The target is an AcrR family transcriptional regulator from Nonomuraea.

Target sequence: MKNRKEEIAAVAAELFARTGFRGTGMTEIAQRVGITEPGLLYHFRNKEGLLRAVIEWRDGRSLDFTREAAALGGLGTIREMPAFARRNREERGLTKLFAVLVAENLEPGAPAHEYFRERYRAMRALVTGALRTGQERGEIRADLDPEGKAAEIIATLDGLATQWLLDPEQVDLVERIEAYAQSLEHDLPR

Starting nanobody, numbered sequentially along the chain: QVQLQESGGGLVQPGGSLRLSCAASGFIASHYRMGWFRQAPGKEREFVAASFAVLDTTNYADSVKGRFTISTDNAKNTVYLQMNSLNSGDTAVYYCAARKSLFSDVPDPDSYGYWGQGTQVTVSS

Every structure and outcome here came from computer prediction, and none was measured in an experiment.

## Step 1: F52I

F52I weakened predicted binding relative to the starting design, our first reference. The swap replaced an aromatic ring in the binder's CDR2 with a smaller, branched side chain. Neither version could be placed reliably on the target, so no contacts explained the drop. F52 stayed.

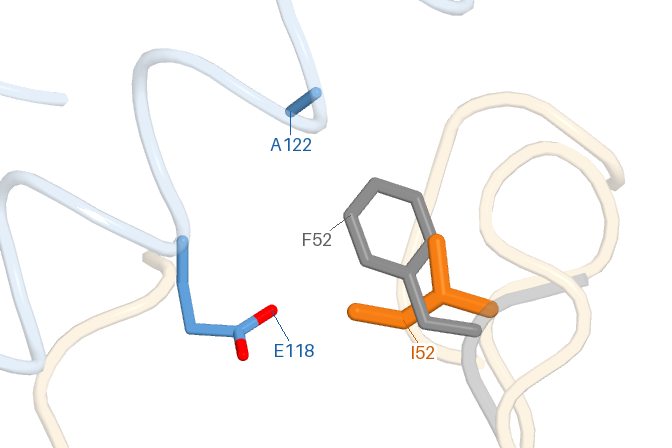
F52I near target E118 and A122, with the old side chain in gray, the new one in orange and target residues in blue. Each close-up shows one of several predicted models, with close polar atoms joined by dashes; only those that persist from model to model count as bonds in the text.

## Step 2: Y32D

Y32D made modelled binding weaker. A large aromatic residue in CDR1 became a short acidic one, but the binding position was uncertain both before and after, leaving the cause open. The reference kept Y32.

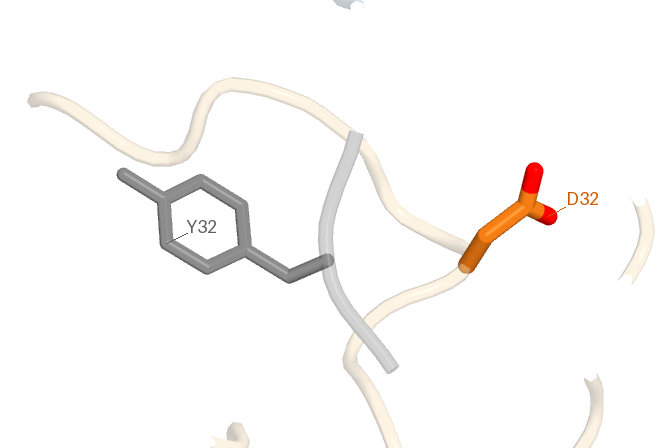
Y32D, with the old binder laid onto the new pose and no target residue close enough to draw.

## Step 3: H31V

Predicted affinity fell after H31V. Trading this CDR1 histidine for a small hydrophobic valine still gave no dependable picture of the complex, and the swap was dropped.

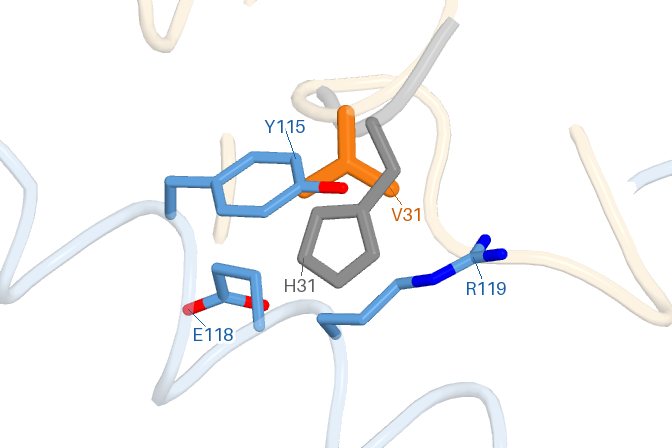
H31V near target Y115, E118 and R119, with the old binder laid onto the new pose.

## Step 4: H31Y

The H31Y variant was predicted to bind more tightly than the reference. For the first time, the binder settled into a well-defined position. Y31 lay against target R67, A70, A71 and L126, and its backbone formed a hydrogen bond with R67.

Alanines leave room on a helix surface, and tyrosine's broad ring probably covered this shallow, largely nonpolar patch better than histidine or valine could. H31Y became the reference.

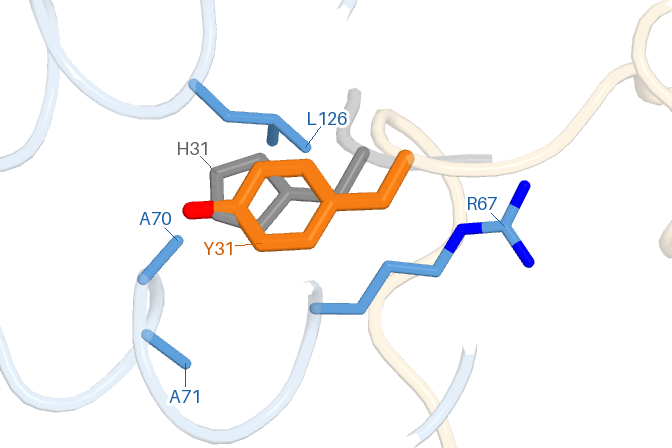
H31Y with target R67, A70, A71 and L126.

## Step 5: L55F

Carrying L55F, the binder formed a far weaker predicted interaction than the reference. L55 in CDR2 had rested against target E118, R121 and A122, whereas the phenylalanine variant could not be placed with confidence. Both residues are hydrophobic, so the rigid ring may simply have been the wrong shape. L55 stayed.

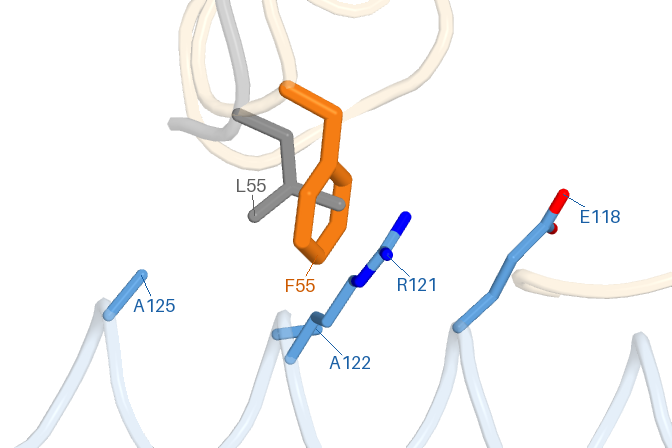
L55F with target E118, R121, A122 and A125.

## Step 6: I28L

I28L sharply weakened computed binding. I28 in CDR1 had touched target A71, and with leucine the whole binding position became uncertain. The two side chains differ only in where they branch, and one small contact hardly explained so large a loss. I28 was retained.

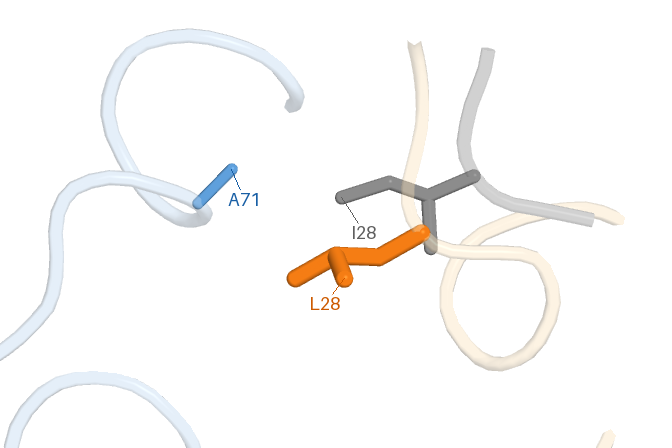
I28L beside target A71.

## Step 7: F103L

F103L made predicted binding much stronger. In CDR3, the leucine nestled against the same target residues as the phenylalanine had: R52, I55, E56 and Y115. The differences appeared nearby. Binder R99 gained a salt bridge with target E56, and binder S101 gained packing and a hydrogen bond with target D59, while binder V54 lost contact with target A125.

The smaller hydrophobic side chain may have let the loop settle closer to those acidic residues. The reference now carried H31Y/F103L.

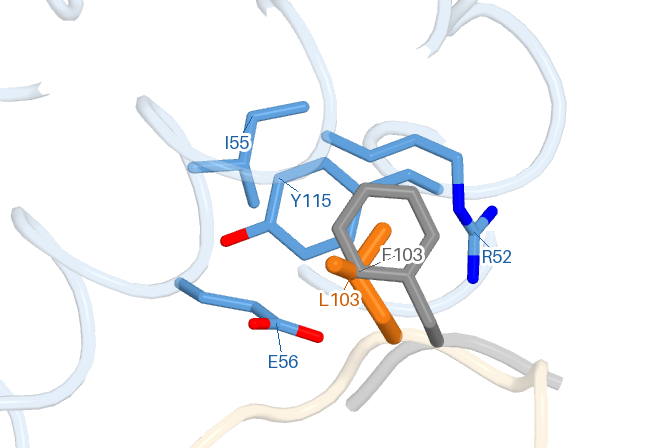
F103L with target R52, I55, E56 and Y115.

## Step 8: R99E

Modelled affinity dropped steeply after R99E. Reversing this CDR3 charge exchanged the salt bridge with target E56 for one with target R67. Binder K100 lost its backbone hydrogen bond to R67, and binder L55 came away from target E118 and A122.

The new bridge, plus fresh contacts from binder V54 to target A125 and binder L102 to target Y115, did not compensate. The acid seemingly pulled the binder into a poorer fit, and R99 stayed.

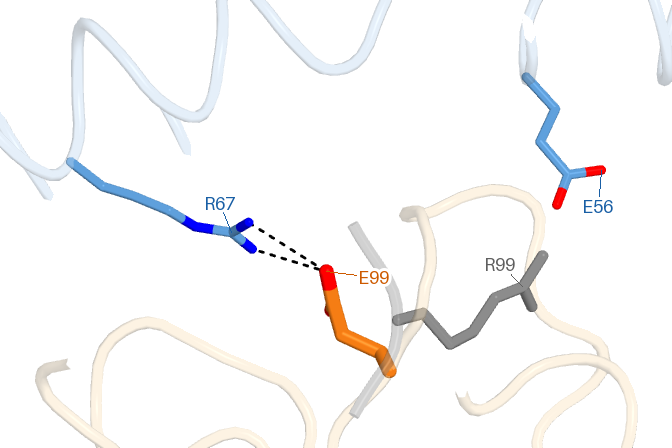
R99E with target E56 and R67.

## Step 9: L55M

The L55M variant was predicted to bind far less tightly than the reference. Methionine kept leucine's contacts with target R121 and A122 but not E118, while binder V54 picked up target A125.

With both a ring and a flexible, unbranched chain faring poorly here, leucine's compact, branched shape appeared to matter more than hydrophobicity alone. The swap was discarded.

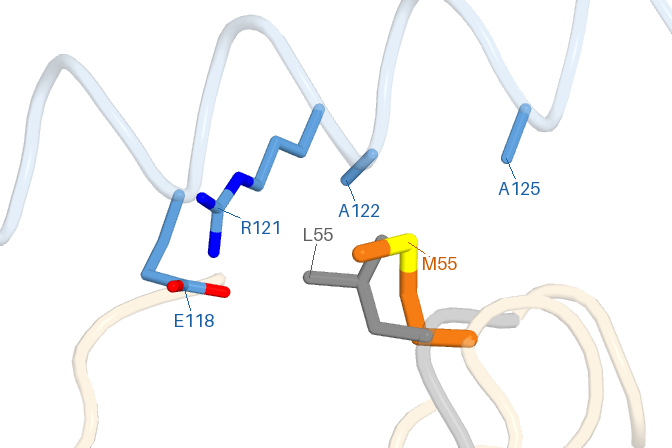
L55M with target E118, R121, A122 and A125.

## Step 10: L103E

With L103E, the computed interaction was far weaker than that of the reference. Leucine had sat among target R52, I55, E56 and Y115, but the glutamate variant had no reliable binding position.

Although target R52 offered a positive charge, the swap would have put an acid beside hydrophobic I55 and acidic E56. That probably suited the site less than either leucine or phenylalanine. L103 stayed.

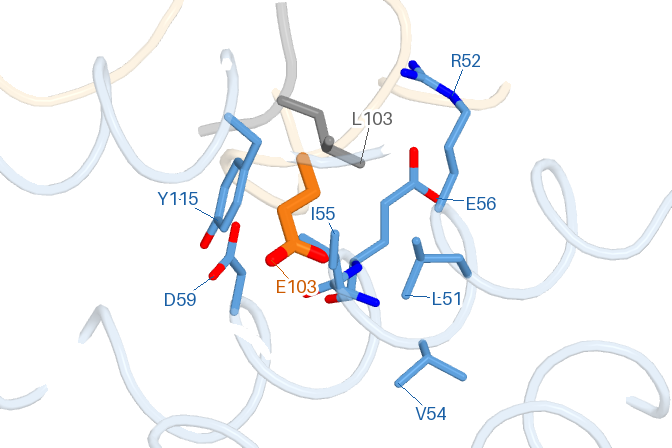
L103E laid onto the earlier design's pose, with target residues including R52, I55, E56, D59 and Y115.

## Step 11: S111N

S111N greatly weakened predicted binding. Serine and asparagine at this CDR3 position both only grazed target E56. Elsewhere, however, binder R99 lost its salt bridge with E56, binder S101 lost its contact with the same residue, and binder L55 parted from target E118.

The larger side chain may have disturbed the loop's shape, acting indirectly on the interface. The reference kept S111.

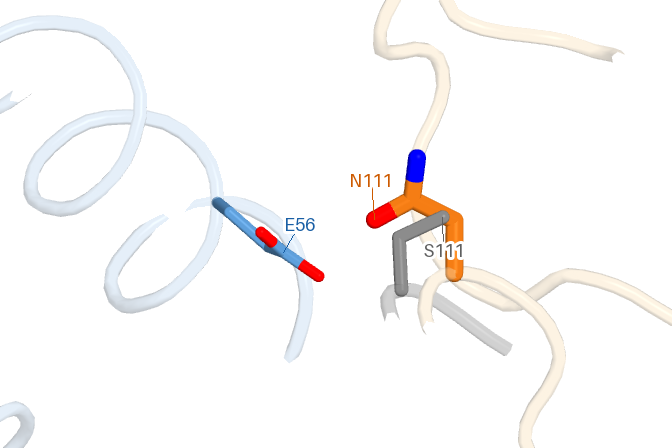
S111N beside target E56.

## Step 12: R33Y

R33Y made modelled binding much weaker. R33 in CDR1 had formed a salt bridge with target E118, which a neutral tyrosine cannot do, and the variant's placement became uncertain. Losing that charge pair was a likely cause, so far as the contacts showed. R33 stayed.

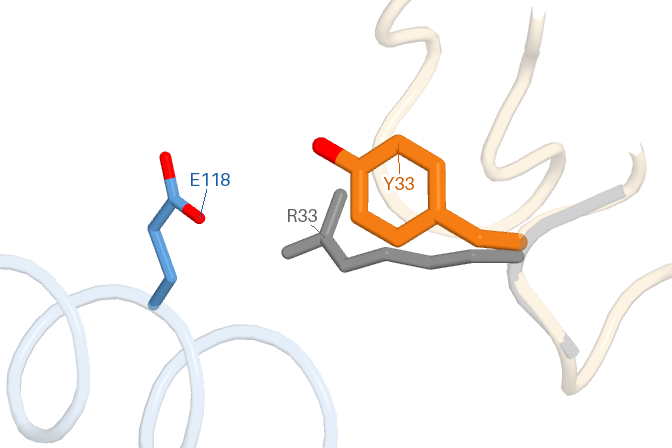
R33Y laid onto the earlier design's pose, beside target E118.

## Step 13: F52W

Predicted affinity was greatly reduced after F52W. The binder's F52 had leaned on target A122, and with tryptophan no trustworthy arrangement emerged. Isoleucine had also done worse here, though in the starting design. Together, the results suggested that a single flat ring suited this spot better than a branched chain or a bulkier double ring. F52 was kept.

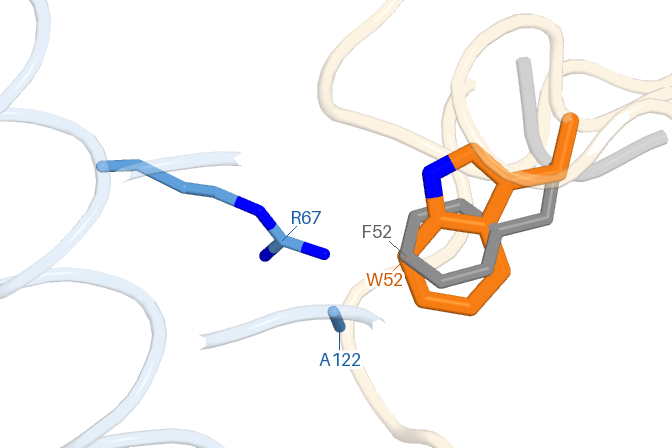
F52W with target R67 and A122.

## Step 14: L102W

The L102W variant was predicted to bind more tightly than the reference. Tryptophan preserved this CDR3 position's backbone hydrogen bond to target D59 and its contacts with L63 and R119, then reached further to A122, M123 and L126.

The large ring system probably filled nonpolar space that leucine had left open, outweighing the loss of a hydrogen bond between binder Y32 and target D64. The reference became H31Y/L102W/F103L.

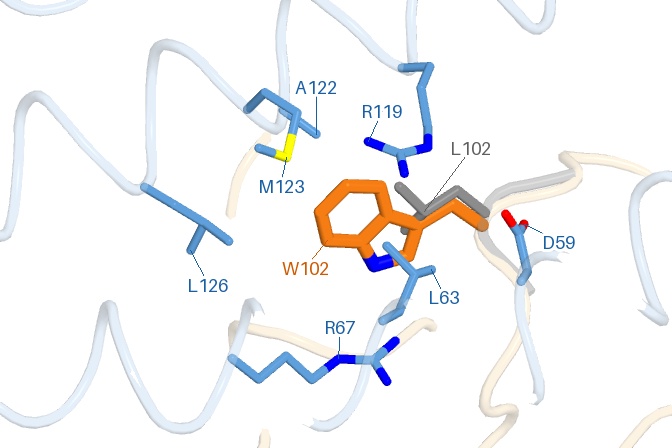
L102W with target D59, L63, R67, R119, A122, M123 and L126.

## Step 15: T57R

Carrying T57R, the binder roughly matched the reference in predicted binding. T57 in CDR2 had made no consistent contact with the target. Arginine formed a salt bridge with target E118, but also came close to the positive charge of target R121.

Meanwhile, binder R33 lost its own bridge to E118, and binder V54 lost contact with target A122. One arginine had apparently just taken over from another, and the swap was not carried forward.

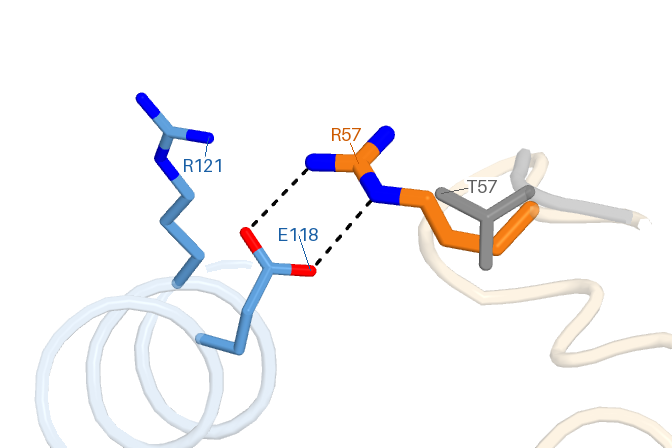
T57R with target E118 and R121.

## Step 16: Y31Q

Y31Q weakened predicted binding. Glutamine retained the backbone hydrogen bond and packing with target R67, but gave up tyrosine's contacts with A70, A71 and L126. Binder I28 also lost touch with A71. Since the hydrogen bond survived, tyrosine's advantage most likely lay in the surface its ring covered. Y31 stayed.

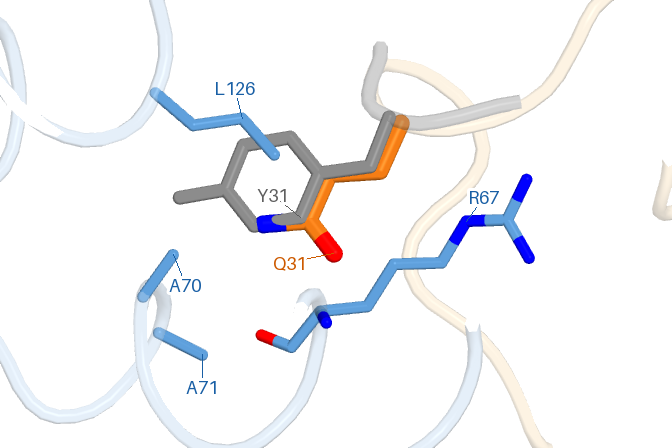
Y31Q with target R67, A70, A71 and L126.

## What the predictions favored

The best design overall was H31Y/L102W/F103L, with a confidently modelled interface and far stronger predicted binding than the start.

Final sequence: QVQLQESGGGLVQPGGSLRLSCAASGFIASYYRMGWFRQAPGKEREFVAASFAVLDTTNYADSVKGRFTISTDNAKNTVYLQMNSLNSGDTAVYYCAARKSWLSDVPDPDSYGYWGQGTQVTVSS

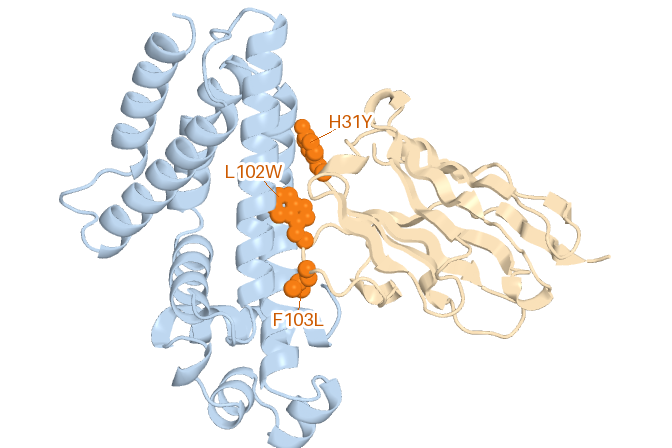
The final complex, with the target in pale blue, the binder in pale orange and the side chains that differ from the start as orange spheres.

On this helical face, the predictions favored hydrophobic side chains sized to each patch. Binder position 31 did best with tyrosine across target R67, A70, A71 and L126. Position 102 preferred tryptophan against target L63, R119, A122, M123 and L126, while neighboring 103 preferred the smaller leucine among target R52, I55, E56 and Y115. Binder I28 at target A71, and binder F52 and L55 around target A122, beat every replacement tried.

Polar contacts surrounded this core. Binder R33 paired with target E118, binder K100 paired with target D64, and binder S101 hydrogen-bonded to target D59, though the last two positions were never varied. Arginine at binder 99 and the small serine at 111 were also favored, even though neither featured among the final design's main contacts.

The predictions argued against acids at binder positions 32, 99 and 103, against removing the charge at 33, and against assuming that similar residues are interchangeable at 28 or 55. A new salt bridge brought no predicted gain when it displaced an existing one.